# Side-chain replacements in a minibinder for a cupin domain

The target is a cupin type-2 domain-containing protein from unclassified Candidatus Rokubacteria.

Target sequence: MKWQVGQVLKSIEHRGGRVSLHFRHRDLEVMVVEVEGGSSLVDPSLWGRSSWHLVLQGQAAFHLGNTRWELLPEESVTVDSSTPYTIVNLSPERLRLLSIVRGGSPEVEGR

Starting binder: SFTKEEIAAFASAVLKLKGRNTDILVPVSKEEAQEYGREILRRNPDVSVTVTEEQGAYVIRVRRR

Computed backbone of the complex, before any changes:
Amino acid sequence: MKWQVGQVLKSIEHRGGRVSLHFRHRDLEVMVVEVEGGSSLVDPSLWGRSSWHLVLQGQAAFHLGNTRWELLPEESVTVDSSTPYTIVNLSPERLRLLSIVRGGSPEVEGR
Amino acid sequence: SFTKEEIAAFASAVLKLKGRNTDILVPVSKEEAQEYGREILRRNPDVSVTVTEEQGAYVIRVRRR
């Protein structure tokens, strides 16, 4: 499946990266996360929500508290923590992730 | 956290995109990781699935035969 820019529902620009929401299905949101070469992404709106992140392009490090995981294309990680995490682009090229995140609103999940 | 059905759906989606392989890191117990692996195999009977421990978590390696 090919993602088209005109299909983006919402986009958030960060220093060093961008998070684009492409669509929602039930309580899951499908996003594309992009991180510039040599940069890191911190997006607190992703914390406190279970997520799955697949590397489509580039090489990533996920810093999950005291643990660090390096991912190559076709590798993925699940994050089920309220623990803050950072995504680091380990390559000079743009890092691109397919991310699926549970829950659209903390108020709904906090019931 | 994600259910075993959801993890298996993620694996199936990656296989459709690439047609070959995926590795999924899950910070769960060994028993849970093995259960996830069994569900992936159930949905995709033409793959092989192995579960290995790395850095206190589990990697589910999925390979087309």
């Amino acid at each position: 499946m090919k993602w088209q820019v005109g299909q983006v529902l919402k986009s958030i620009e960060h220093r060093g990266g961008r998070v684009s929401l492409h669509f929602r299905h039930r309580d899951l949101e499908v996003m594309v996360v992009e991180v510039e070469g040599g940069s890191s992404l911190v997006d607190p709106s992703l914390w406190g929500r279970s997520s799955w992140h697949l590397v489509l392009q580039g090489q990533a490090a996920f810093h999950l508290g005291n643990t660090r995981w390096e991912l190559l294309p076709e590798e993925s990680v699940t994050v089920d923590s309220s623990t803050p995490y950072t995504i680091v682009n380990l390559s000079p090229e743009r890092l691109r992730l397919l991310s699926i995140v549970r829950g659209g609103s903390p108020e709904v999940e906090g019931r | 956290s994600f259910t075993k059905e959801e993890i298996a759906a993620f694996a199936s989606a990656v296989l459709k995109l690439k047609g070959r392989n995926t590795d999924i890191l899950v910070p769960v117990s060994k028993e849970e990781a093995q259960e996830y692996g069994r569900e992936i195999l159930r949905r995709n009977p033409d793959v092989s699935v192995t579960v290995t421990e790395e850095q206190g978590a589990y990697v589910i390696r999925v390979r087309r035969r």

All structures and binding effects here are computational predictions, with no experimental measurement behind them.

## Candidate 1: D23S

Binder D23, in the first strand, makes backbone hydrogen bonds with target E74 and S76 and sits near the like charge of target E75. With serine in its place, predicted affinity increases greatly, and D23S becomes the incumbent. S23 keeps the bonds to target S76 but not E74, which binder V14 now contacts. The gain probably comes from relieving repulsion between carboxylates.

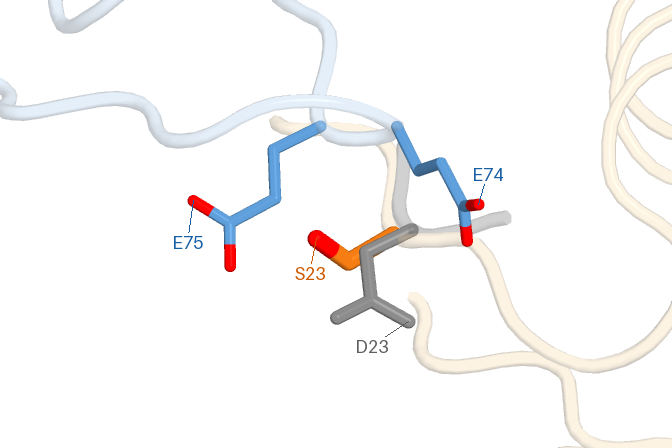
D23S beside target E74 and E75, with the old side chain gray, the new one orange and target residues blue. Here and below, any dashes link polar atoms that lie close in one sampled model; the text goes by what most predictions agree on, which may be fewer bonds.

## Candidate 2: F10I, S23I, S48T, Q55N

Binder F10, in the first helix, rests against target W52 and I100. S23 pairs with target S76, loop residue Q55 contacts target R68 and W69, and S48 has no steady partner. The calculation strongly disfavors this set and finds no reliable binding arrangement. Losing the F10 ring may matter, but the replacements cannot be separated.

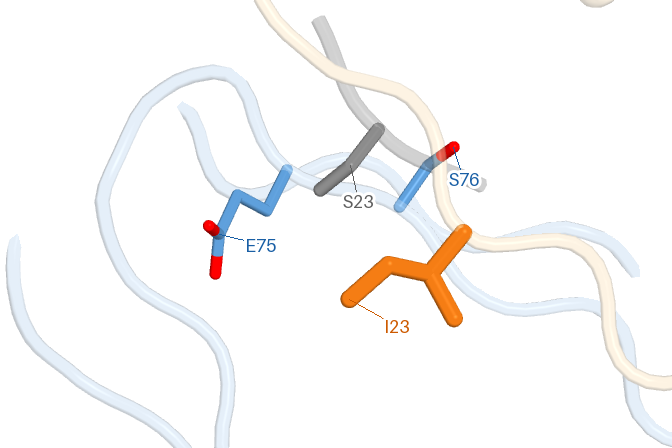
S23I with target E75 and S76.

## Candidate 3: F10E

Only binder F10, the partner of target W52 and I100, is replaced. Predicted affinity falls sharply, and the complex cannot be modelled with confidence. This hydrophobic patch likely suits an aromatic ring and offers little to compensate for burying a carboxylate.

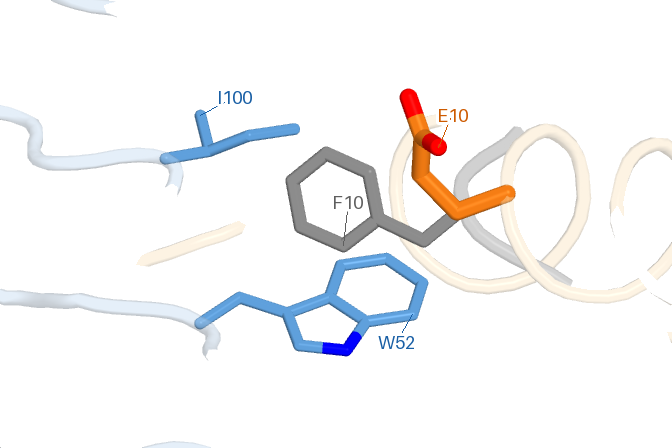
F10E with target W52 and I100.

## Candidate 4: F2M, A13I, K18E, I24V

Binder F2, in the opening loop, lies against target S50, S51, W52 and R102. K18 grazes target E74, I24 brushes target W52, S76 and T78, and A13 makes no lasting contact. The candidate is expected to be a much weaker binder, and its placement is uncertain. Removal of the F2 ring is one possible cause.

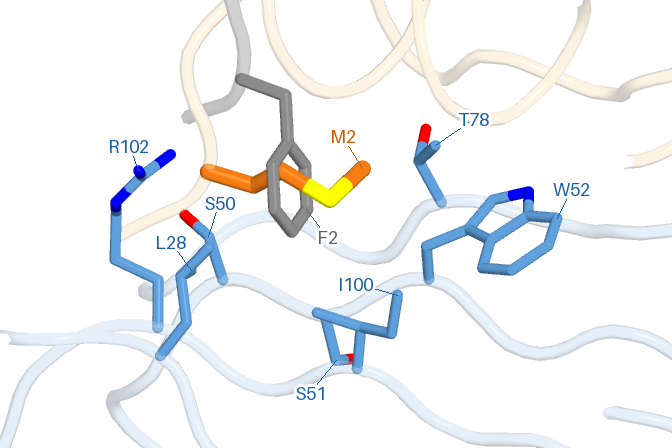
F2M laid onto the earlier design's pose, with target S50, S51, W52 and R102.

## Candidate 5: K16A, K18Q

Both lysines belong to the binder's first helix, and only K18 reaches the target, lightly, at E74. Predicted affinity decreases. Neither new residue makes a steady contact. Removing positive charge may weaken attraction to target E74 and E75, though the contacts explain little.

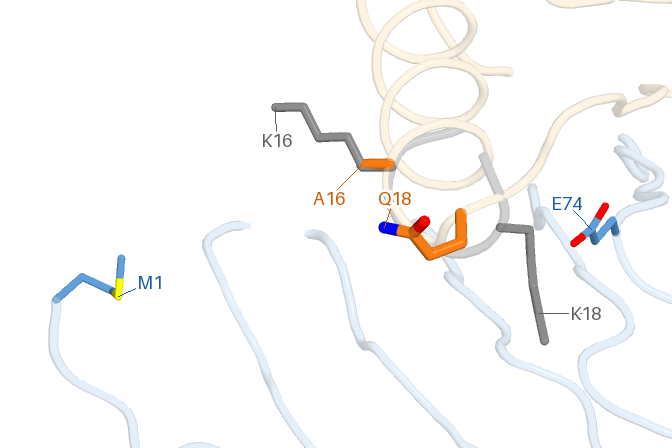
K18Q and K16A with target M1 and E74.

## Candidate 6: F2Y, F10L, S23A, E54Q

Binder F2 and F10 both contact target W52, and F10 also reaches target I100. S23 pairs with target S76, and E54, in the second strand, leans on target W69. The combination is heavily disfavored by the calculation. Y2 adds hydrogen bonds to the backbone of target W52 and I100, while A23 and Q54 preserve the old contacts. L10 no longer reaches target I100, a plausible but unisolated cost.

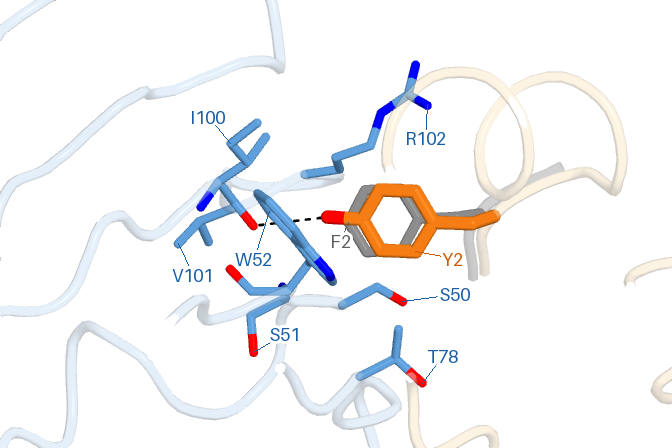
F2Y with target S50, S51, W52, I100 and R102.

## Candidate 7: S1R, V14L, K18L, L25A

Binder S1 makes backbone hydrogen bonds to target S50 and R102. V14 contacts target W52, L54 and E74, and K18 skims that glutamate. L25 lies on target W69 and V77 while its backbone pairs with target S76 and T78. A large drop in predicted affinity follows. R1 trades target R102 for a salt bridge with D80, L18 takes over the E74 contact from position 14, and A25 keeps its partners. These shifts do not clearly explain the drop.

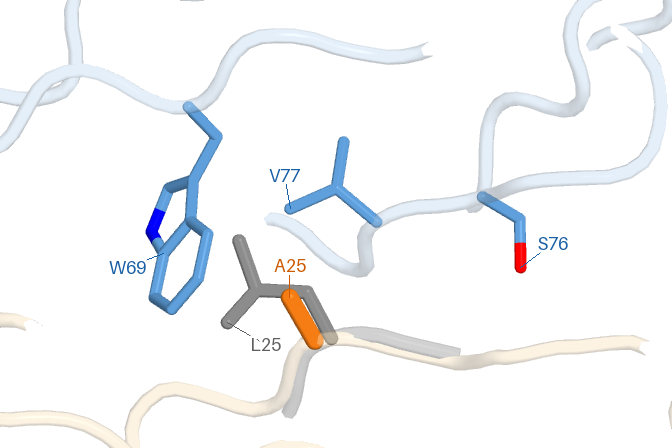
L25A with target W69, S76 and V77.

## Candidate 8: S12T, L17A

Neither S12 nor L17, both in the binder's first helix, contacts the target consistently. The calculation favors the pair, which joins D23S in the incumbent. T12 and A17 also lack steady contacts, so any benefit is presumably indirect, perhaps through how the helix sits.

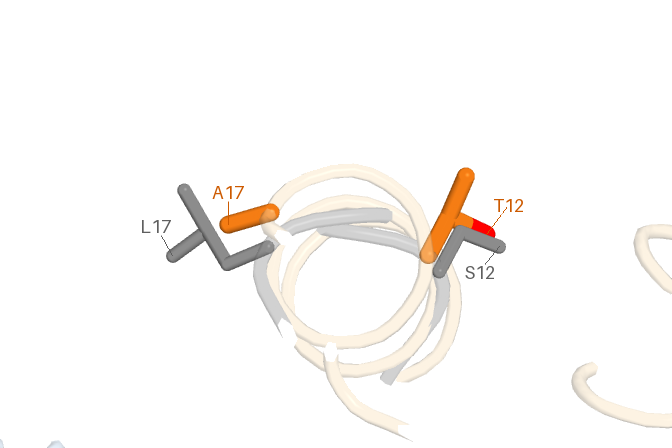
L17A and S12T, with no target residue close enough to draw.

## Candidate 9: F2L, F10R, V14A, N21Q

Binder F2, F10 and V14 all contact target W52, while N21, in the first strand, just reaches target E74. Far weaker binding is predicted, and no dependable complex emerges. Stripping so much hydrophobic surface from around target W52, while introducing a charge there, is the likely reason.

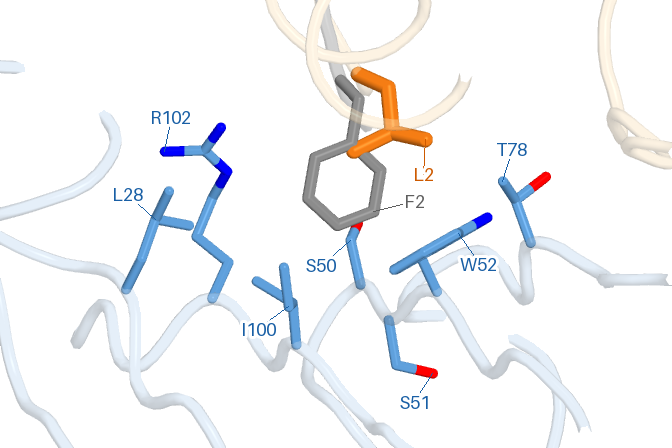
F2L laid onto the earlier design's pose, with target S50, S51, W52 and R102.

## Candidate 10: V14G, K18F, N21R, R43Q

Binder V14 rests on target W52 and L54, and N21 brushes target E74. K18 now has no steady partner, nor does R43 in the second helix. This candidate is expected to be a stronger binder, and all four replacements enter the incumbent.

F18 spreads across target L54, L56, P73 and E74, and R21 forms a salt bridge with that glutamate. G14 only grazes target L54, and Q43 stays clear. Binder F2 loses target W52, and P27 loses target T78. Glycine may make room for the ring, but no replacement can be credited alone.

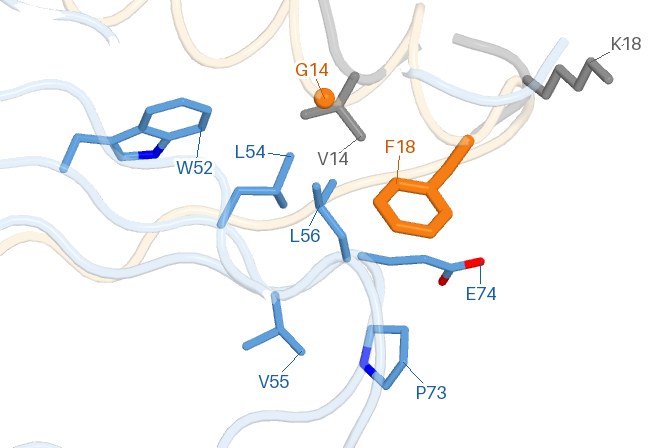
K18F and V14G with target W52, L54, L56, P73 and E74.

## Candidate 11: A17L

Binder A17, now lightly touching target M1 and L54, reverts to leucine. Predicted affinity is essentially unchanged, and the incumbent keeps alanine. L17 only skims target L54, L56 and L98, suggesting that its size matters little in this background.

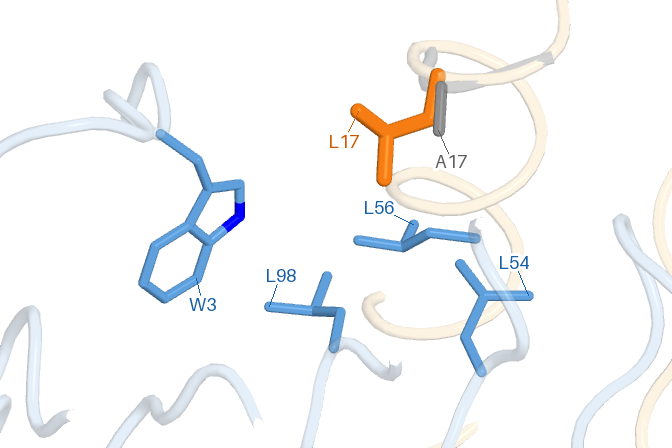
A17L with target W3, L54, L56 and L98.

## Candidate 12: Q55Y

Binder Q55 contacts target T67 and W69 and hydrogen-bonds to the backbone of target R68. The calculation shows no real preference, so glutamine stays. Y55 retains only a glancing contact with target W69, and binder R21 loses its packing against target E74. The glutamine's hydrogen bond appears dispensable.

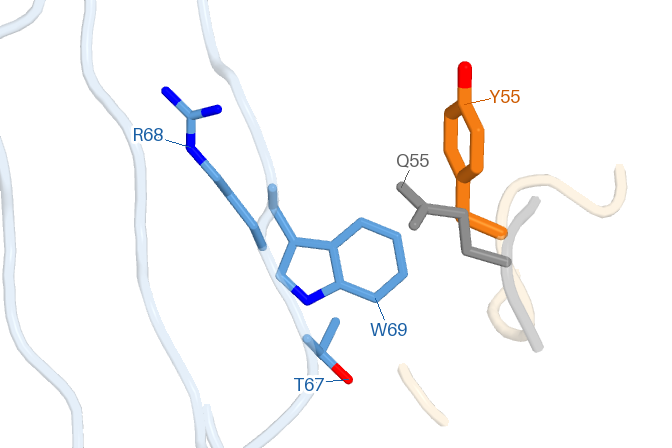
Q55Y with target T67, R68 and W69.

## Candidate 13: F18D, L25A

Binder F18 covers target L54, L56, P73 and E74, while L25 meets target W69 and V77. Expected binding stays about level, leaving the incumbent in place. D18 contacts only target E74, a like charge, and binder R21 loses its salt bridge. A25 keeps its partners, and binder V59 gains target W69. The contacts hardly explain this tolerance, which cautions against treating F18 or the salt bridge as essential.

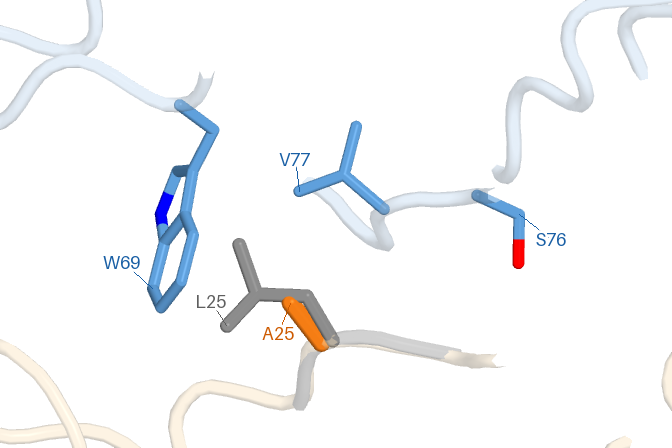
L25A with target W69, S76 and V77.

## Candidate 14: S1Q

Binder S1 bonds through its backbone to target S50 and R102. Glutamine makes no appreciable difference to predicted affinity and is not adopted. Q1 keeps only the bond to target S50, so the other probably contributes little.

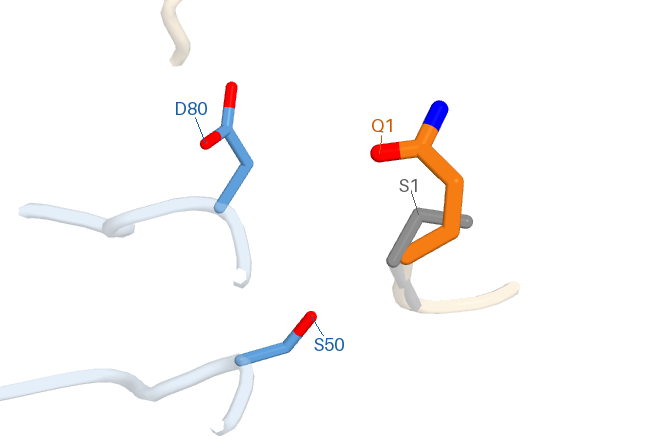
S1Q with target S50 and D80.

## Candidate 15: A13I

Binder A13 sits at the fringe of target W52. The calculation rates isoleucine about equally, and alanine is retained. I13 settles against the tryptophan, and binder P27 regains target T78. There seems to be room for extra bulk but little reward.

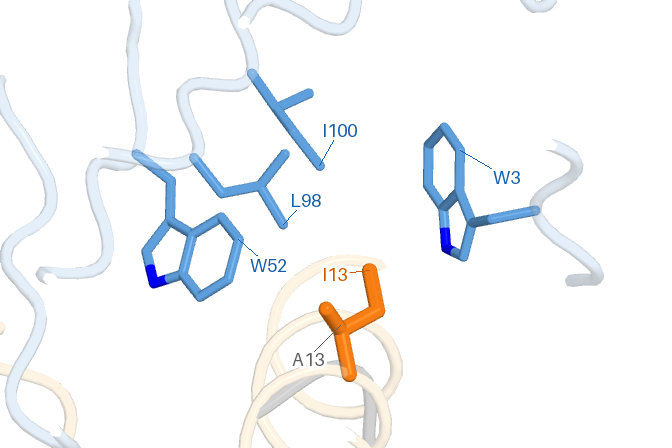
A13I with target W3, W52, L98 and I100.

## Candidate 16: V26A

Binder V26, in the first strand, makes marginal contact with target T78. Predicted affinity holds steady, as does the incumbent. A26 makes the same light contact, suggesting that the valine's branches add little.

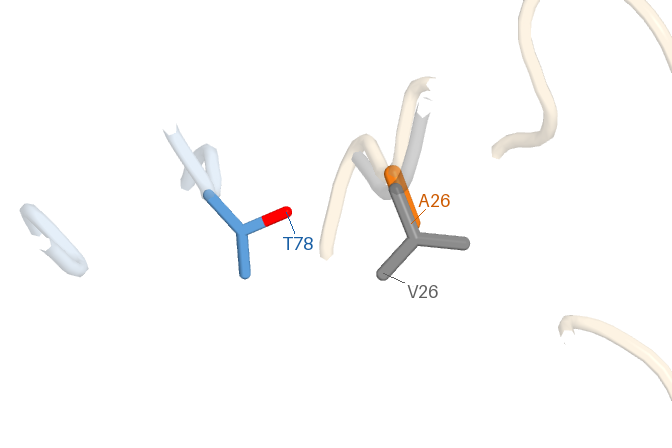
V26A with target T78.

## Candidate 17: F2Y, F18M, T22I, L25Y

Binder F2 contacts target S50, S51 and R102, and F18 covers the patch around target L54. T22 hydrogen-bonds to the backbone of target E74, and L25 lies on target W69 and V77. The calculation strongly disfavors the candidate.

Y2 leaves target R102, contacts T78 and bonds to the S51 backbone, while binder S1 loses target S50. M18 keeps its partners, and Y25 adds target L71. I22, lacking a hydroxyl, loses the hydrogen bond. That loss or the rearranged opening loop could be responsible.

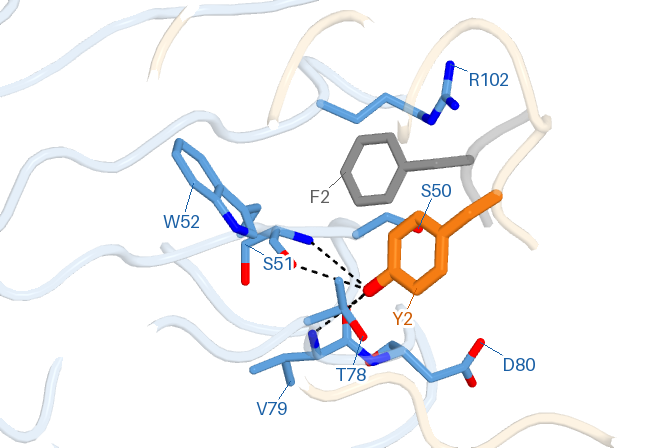
F2Y with target S50, S51, W52, T78 and R102.

## Candidate 18: E6F, F10Y, F18I, R21N

Binder E6, in the first helix, forms a salt bridge with target R102, as R21 does with target E74. F10 contacts target W52 and I100, and F18 the patch around target L54. Predicted affinity decreases steeply.

Both salt bridges disappear. F6 lies against target L28 and R102, and binder F2 loses that arginine. Y10 keeps its partners, but I18 loses target L56 and P73. Since candidate 13 tolerates losses at positions 18 and 21, suspicion falls more on E6F or F10Y.

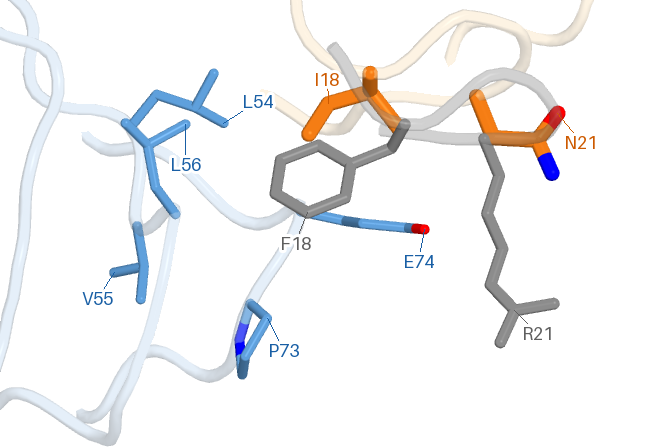
F18I and R21N with target L54, L56, P73 and E74.

## Candidate 19: L25M, A57I

Binder L25 and A57, the latter in the third strand, both contact target W69, and L25 also meets target V77. The candidate is expected to bind about as well as the incumbent and is not carried forward. M25 extends to target L71, I57 stays on W69, and binder P27 regains target T78. Added bulk here apparently brings little.

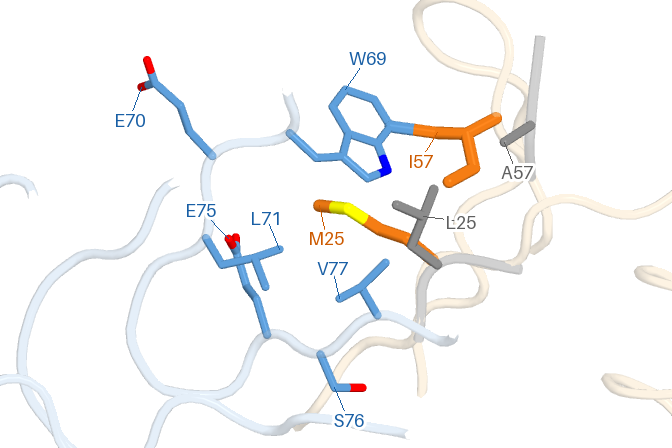
L25M and A57I with target W69, L71, S76 and V77.

## The final design

Candidate 10 is the overall best, carrying S12T, V14G, L17A, K18F, N21R, D23S and R43Q. It has a confidently modelled interface and is predicted to bind much more strongly than the starting design.

Final binder: SFTKEEIAAFATAGLKAFGRRTSILVPVSKEEAQEYGREILRQNPDVSVTVTEEQGAYVIRVRRR

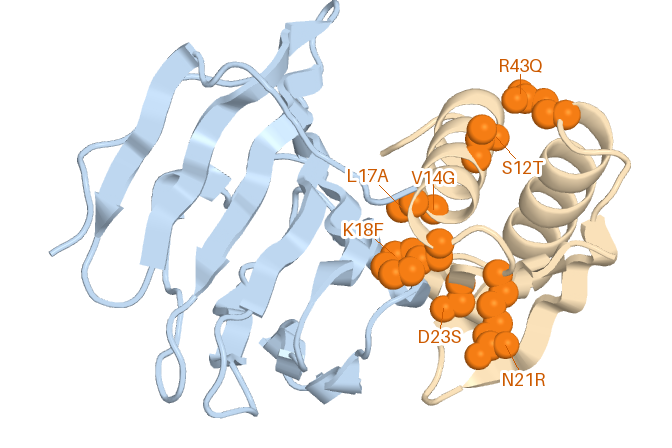
The final complex, with the target pale blue, the binder pale orange and side chains that differ from the start as orange spheres.

## What the predictions favor

The modelled interface pairs the backbone of binder positions 23 and 25 with the target strand running from E74 to T78. The predictions favor a small, neutral residue at 23, beside target E75, and phenylalanine at 10, against target W52 and I100. An acid at either position is best avoided, as single replacements show.

Evidence from combined replacements is less direct. It supports keeping binder F2 by target S50 and S51, E6 opposite target R102, and the T22 hydroxyl near the target E74 backbone. Binder G14, F18 and R21 are favored as part of a set around target L54 and E74, although the ring and salt bridge appear replaceable.

Near target W69, binder position 25 can accept alanine or methionine in the combinations tried, and 55 accepts glutamine or tyrosine. Larger hydrophobic residues at 13, 17 or 57 bring no clear predicted gain.